Minibinder variants against a cyclophilin-like protein

The target is the cyclophilin-like domain-containing protein of Lactiplantibacillus fabifermentans.

Target sequence: MVAAKDLLMFVKAAVTTIEYDSYCNVIKVRMVMAMATITLKTGQAAYRIQMKSNALSQSFLRQLPEQLDLYVGEDTHYWGYLPNKLAVAQHQPLKGLPVPGLYYVPQLQTITIYYRKSTIFAPNDLYLLGEPLDQLEGLAVHANEVAITVGFKA

Starting minibinder sequence: MPNLTPEEAEKRAKKARSIRRVVLRLIKNGQSREEIRQLFAHLLAGDAQAQEIFEELFAELMPQ

All structures and binding changes here are computational predictions, not laboratory measurements.

The first variant carries L43Q in the binder's second helix, where Leu43 rests against target Trp79 and Leu108 and makes a backbone hydrogen bond to Trp79. Predicted annotation for L43Q: strongly affinity-reducing. Glutamine keeps the Trp79 interactions, but both it and binder Arg25 lose touch with target Leu108. In this setting, a polar amide probably covers the hydrophobic patch less well. The starting sequence remains the working design.

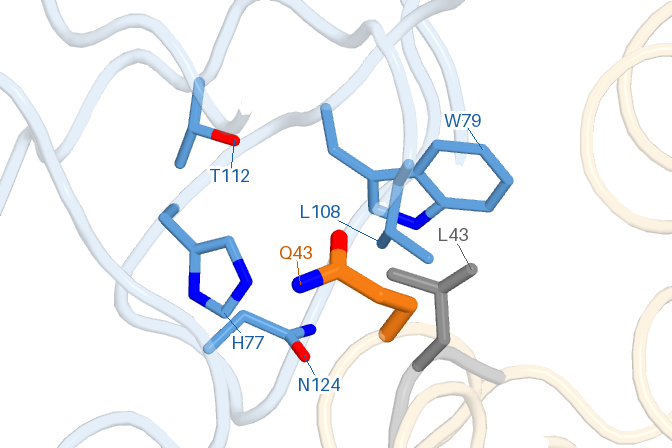
L43Q, with the old side chain in gray, the new one in orange and target residues, including Trp79 and Leu108, in blue. Each close-up shows one of several predicted models, with close polar atoms joined by dashes; the text goes by what most predictions agree on, which may be fewer bonds.

L43F replaces the same leucine, beside target Trp79 and Leu108, with an aromatic residue. Variant L43F is annotated as sharply lowering predicted affinity, and is dropped. The ring reaches both residues, but the backbone hydrogen bond to Trp79 disappears, as does the bond from binder Arg25 to the backbone of target Pro106. The extra bulk may shift the binder.

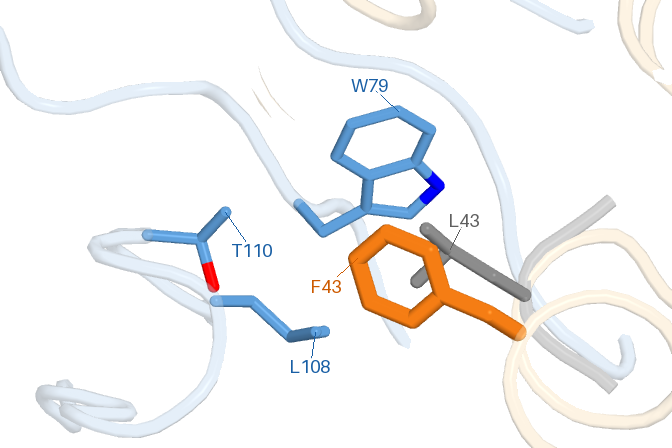
L43F beside target Trp79, Leu108 and Thr110.

K14I and A45Y come together. Binder Lys14, in the first helix, grazes target Asp69 and Tyr71, while Ala45, in a binder loop, brushes target Val72 and Glu74. When the pair is modeled, the complex is greatly destabilized. No reliable binding arrangement emerges, so contacts cannot explain the loss, and neither mutation is kept.

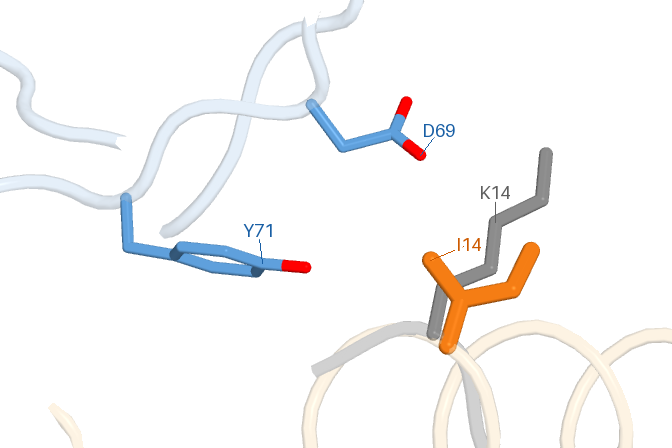
K14I with target Asp69 and Tyr71.

K15L and I19R both alter the first helix. Binder Lys15 lies against target Tyr71, makes a backbone hydrogen bond to it and forms a salt bridge with target Glu145. Binder Ile19 only skims target Trp79. Computed annotation for the pair: strongly affinity-reducing. The binder's placement becomes uncertain. Losing the salt bridge or putting a charge near the tryptophan could each be responsible, and both mutations are discarded.

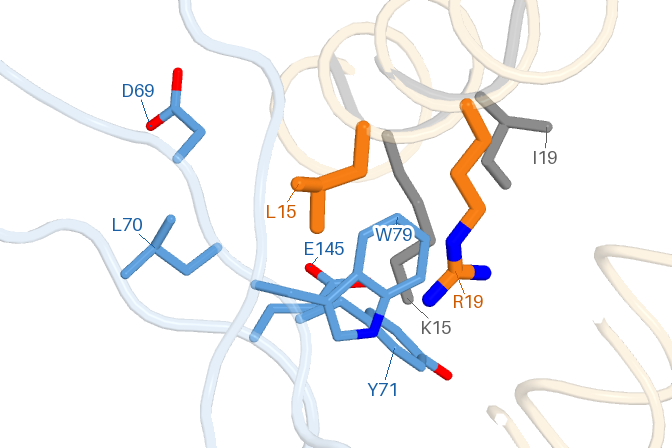
K15L and I19R near target Tyr71, Trp79 and Glu145.

L26H changes a first-helix leucine that sits against target Leu108. Variant L26H is annotated as strongly affinity-lowering in the prediction and is set aside. There is no dependable structure to inspect, but the polar imidazole is plausibly a poor partner for an aliphatic side chain.

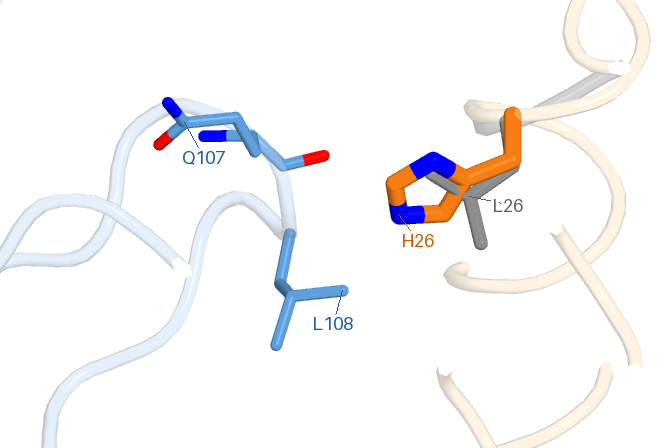
L26H beside target Gln107 and Leu108.

K15Y removes the binder lysine that engages target Tyr71 and Glu145, this time with no accompanying mutation. When K15Y is modeled, the complex is severely destabilized. Its geometry is unresolved, though tyrosine cannot form the salt bridge, which suggests that the positive charge matters. Lys15 stays in the working design.

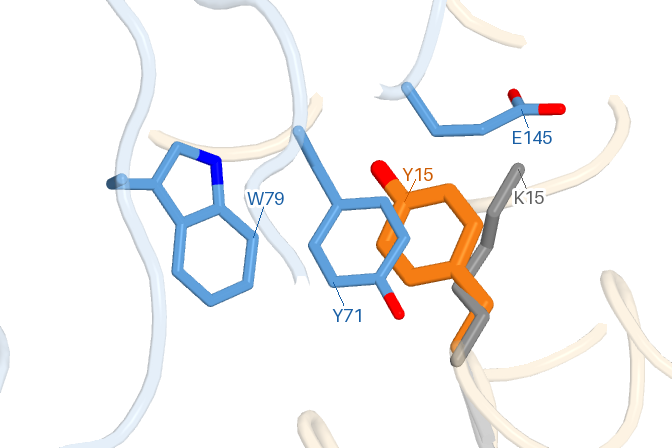
K15Y with target Tyr71, Trp79 and Glu145.

N29Q is paired with L43Q. Binder Asn29, in the first helix, has only glancing contact with target Gln107, whereas binder Leu43 meets target Trp79 and Leu108. Predicted annotation for this pair: strongly affinity-reducing. Binder Gln29 remains peripheral, and Gln43 again holds target Trp79 but loses Leu108. L43Q alone gives a similar result, so it probably suffices to explain this one. Neither is retained.

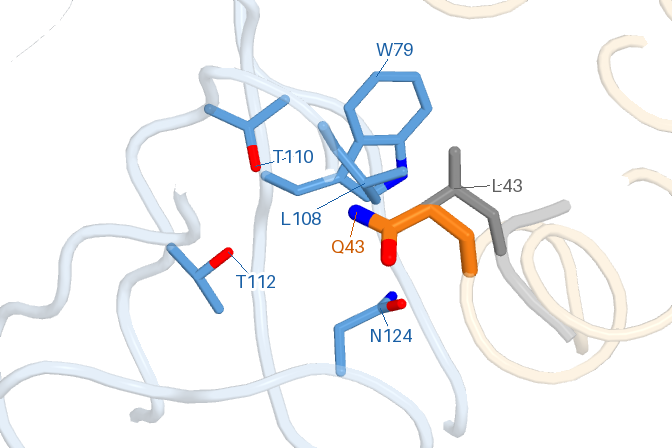
L43Q among target Trp79, Leu108, Thr110, Thr112 and Asn124.

K11R and L26F change first-helix residues: Lys11 just reaches target Glu145, and Leu26 leans on target Leu108. The variant is annotated as greatly lowering predicted affinity and is not kept. The binder cannot be placed with confidence. Arginine preserves the charge, making the bulkier ring a reasonable suspect, but this variant does not separate their effects.

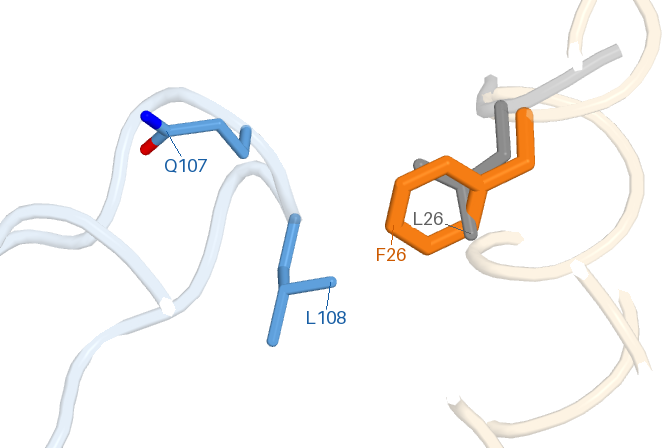
L26F next to target Gln107 and Leu108.

L26Y and L43Y replace the binder leucines that share target Leu108, the latter also contacting target Trp79. When both tyrosines are modeled, the complex is heavily destabilized. Their contacts cannot be read reliably, but large rings with polar tips may fit poorly around this hydrophobic patch. Both leucines stay.

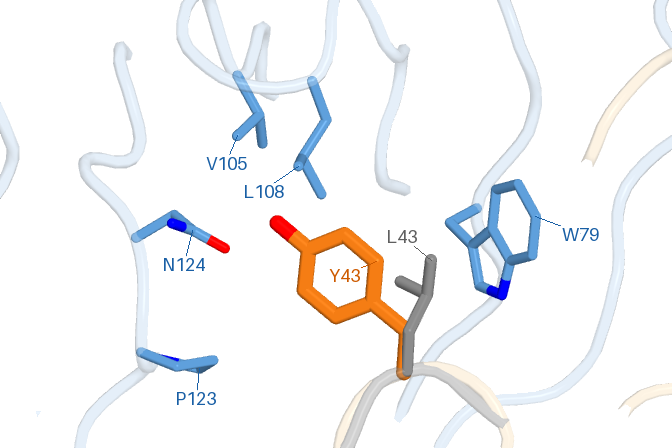
L43Y, with the variant overlaid on the working design's pose, near target Trp79, Leu108 and Pro123.

S18I enlarges a small first-helix residue that lies against target Tyr71. Computed annotation for S18I: strongly affinity-reducing. The prediction settles on no trustworthy arrangement. A likely cause is that branched isoleucine needs more room than the target's aromatic surface allows, and the mutation is dropped.

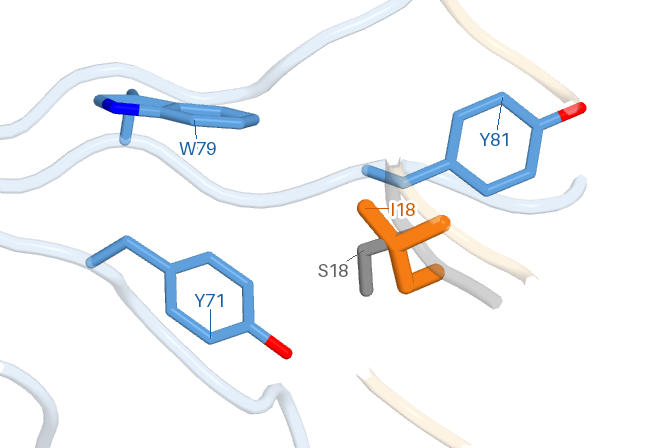
S18I facing target Tyr71, Trp79 and Tyr81.

S18A comes with R25V, also in the first helix. Binder Ser18 touches target Tyr71, while binder Arg25 lies along target Leu108 and Gln109 and hydrogen-bonds to Gln109 and the Pro106 backbone. The variant is annotated as affinity-enhancing in the prediction. Ala18 now contacts target Trp79 as well as Tyr71, and Val25 keeps contact with target Gln109 without the hydrogen bonds. Alanine is small, nonpolar and helix-favoring, which may seat the helix better against the rings, while valine may avoid the cost of immobilizing a long, charged side chain. Neither can be credited separately, and both enter the working design.

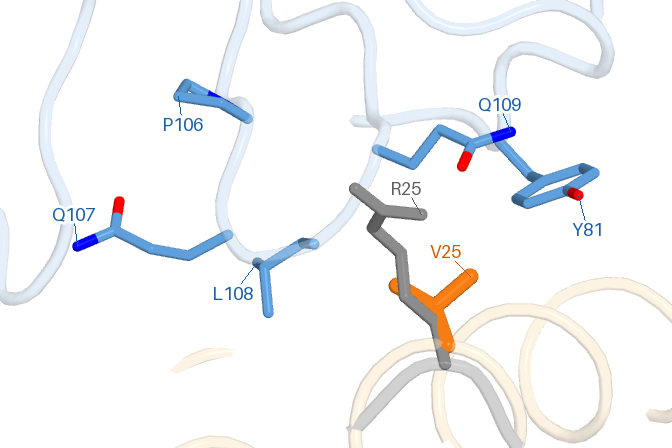
R25V with target Tyr81, Pro106, Leu108 and Gln109.

L39Q changes a second-helix leucine that makes only faint contact with target Leu108 and Asn124. When L39Q is modeled, the complex is stabilized. Binder Gln39 hydrogen-bonds to target Asn124, so the gain probably comes from giving a polar target residue a matching partner in place of an underused hydrophobic group. L39Q joins S18A and R25V in the working design.

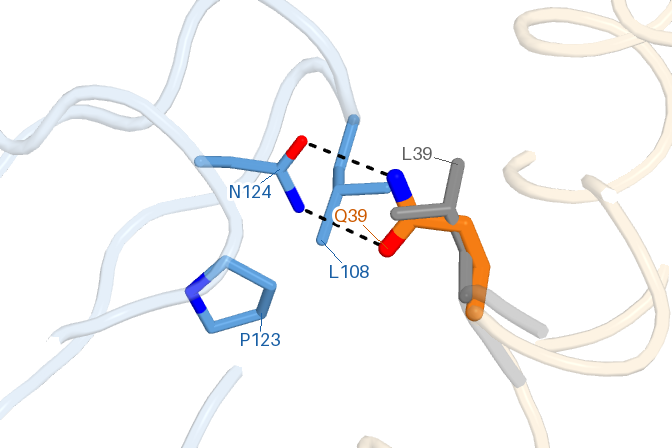
L39Q beside target Leu108, Pro123 and Asn124.

L26F now appears alone on the updated design, replacing the leucine that meets target Leu108. Predicted annotation for L26F: affinity-reducing. Phenylalanine still touches Leu108, so the contacts offer no clear explanation. Together with the other substitutions here, this suggests that leucine's shape suits the site better than a flat ring. Binder Leu26 is retained.

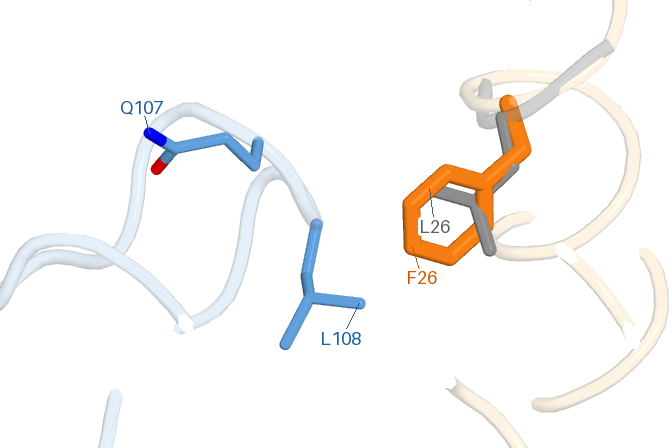
L26F with target Gln107 and Leu108.

I19L is combined with D47L. Binder Ile19 lightly touches target Trp79, and Asp47, in a binder loop, rests against target Asn144. The variant is annotated as sharply lowering computed affinity. Both new leucines reach target Tyr71, and Leu47 keeps the Asn144 contact. Binder Lys15 and Val22 gain packing against target Glu145 and Tyr81, respectively, but binder Ala18 loses target Tyr71 and Trp79, and binder Lys11 loses Glu145. The leucines may crowd Tyr71 and unseat the first helix. Neither is carried forward.

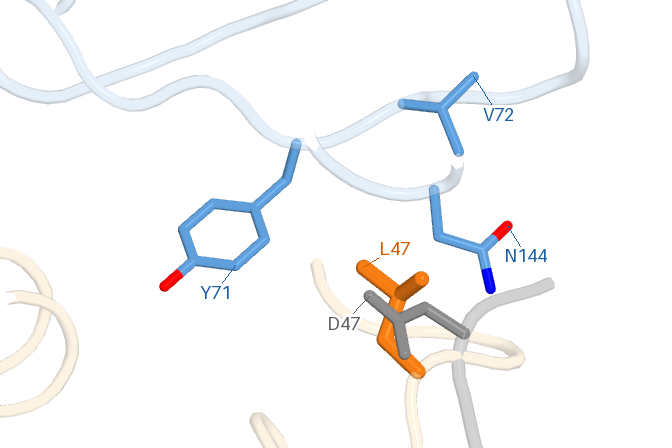
D47L near target Tyr71, Val72 and Asn144.

N29S accompanies L44W. Binder Asn29 grazes target Gln107, and Leu44, in the second helix, sits against target Trp79. When the pair is modeled, the complex is greatly destabilized. Binder Ser29 has no lasting contact with the target, while Trp44 still meets target Trp79. The contacts change too little to explain the loss, although the large indole may be hard to accommodate. The working design is unchanged.

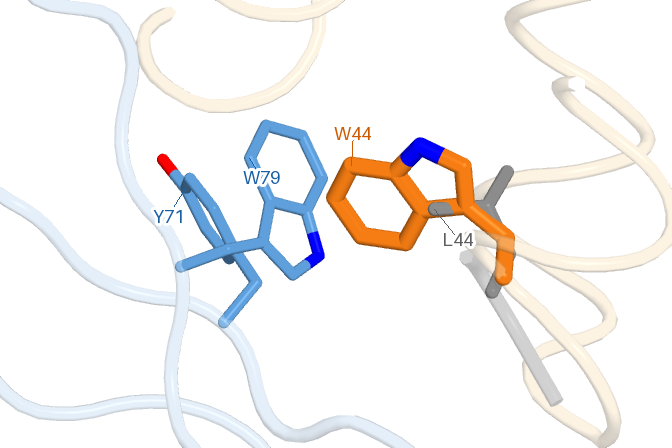
L44W beside target Tyr71 and Trp79.

H42Y and L43Q alter neighbors in the second helix. His42 lies against target Pro123. In the current working design, Leu43 contacts target Trp79 and makes a backbone hydrogen bond to it, but no longer presses against target Leu108. Predicted annotation for the pair: roughly affinity-neutral. Tyr42 keeps Pro123 and adds a hydrogen bond to target Glu74, while Gln43 touches Trp79 without the backbone bond. Binder Val22 gains target Tyr81, and binder Ala18 loses Trp79. The new hydrogen bond may offset a cost of glutamine, or the leucine may matter less once it is away from Leu108. The pair is not adopted.

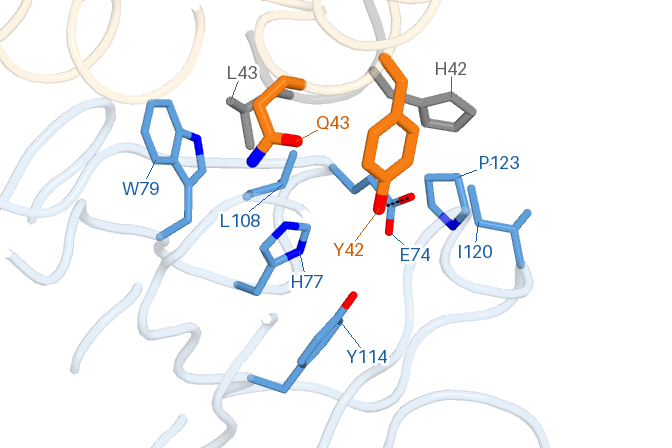
H42Y and L43Q with target Glu74, Trp79, Leu108 and Pro123.

K14F replaces a binder lysine that, in the working design, forms a salt bridge with target Asp69. Variant K14F is annotated as affinity-lowering in the prediction. The ring contacts target Asp69, Leu70, Glu145 and Val146, and binder Arg17 takes over the salt bridge. Binder Lys15 and Val25 also gain packing, against target Glu145 and Tyr81, respectively. However, binder Ala18 loses target Tyr71 and Trp79, and binder Leu44 loses Trp79. The added contacts seem to draw the binder off the central aromatic residues, and Lys14 is kept.

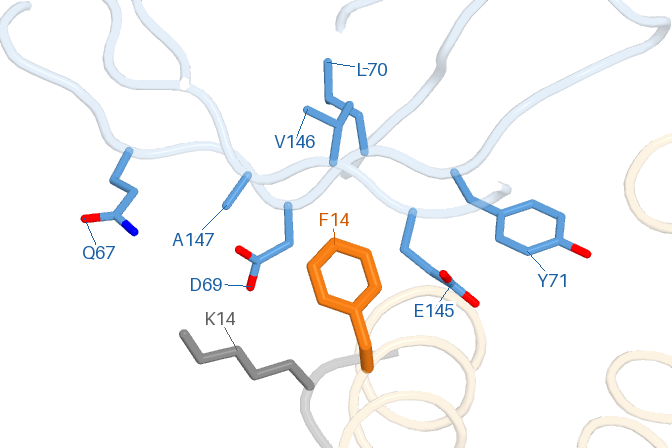
K14F among target Asp69, Leu70, Tyr71, Glu145 and Val146.

The best design overall carries S18A, R25V and L39Q. It is predicted to bind better than the starting minibinder, and its interface is modeled with confidence.

Final sequence: MPNLTPEEAEKRAKKARAIRRVVLVLIKNGQSREEIRQQFAHLLAGDAQAQEIFEELFAELMPQ

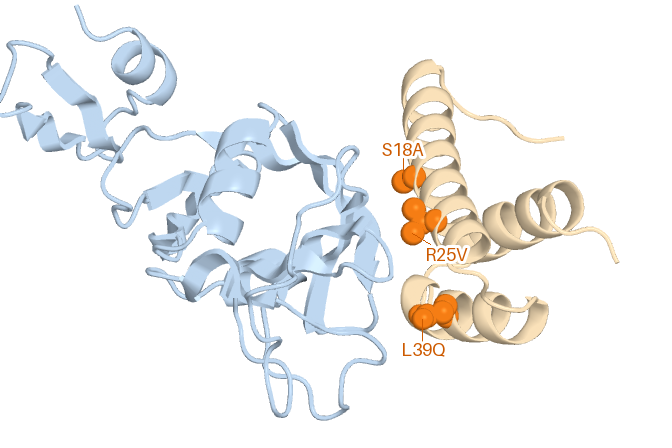
The whole final complex, with the target in pale blue, the binder in pale orange and the side chains changed by S18A, R25V and L39Q as orange spheres.

The predictions favor a binder that fits closely over target Tyr71, Trp79 and Leu108. That means a small residue at binder position 18, with alanine there favored in combination with valine at 25, and leucines at 26, 43 and 44. The evidence for position 44 comes only from a paired change, and glutamine at 43 is tolerated only in the later design alongside H42Y.

Around this core, the predictions favor matched polar partners: binder Lys14 with target Asp69, binder Lys15 with target Glu145, and binder Gln39 with target Asn124. They disfavor replacing those lysines with hydrophobic residues, putting a bulky branched residue at position 18, or exchanging the core leucines for aromatic rings. Added contacts elsewhere bring no predicted benefit in the variants where binder Ala18 loses its hold on the target's aromatic surface.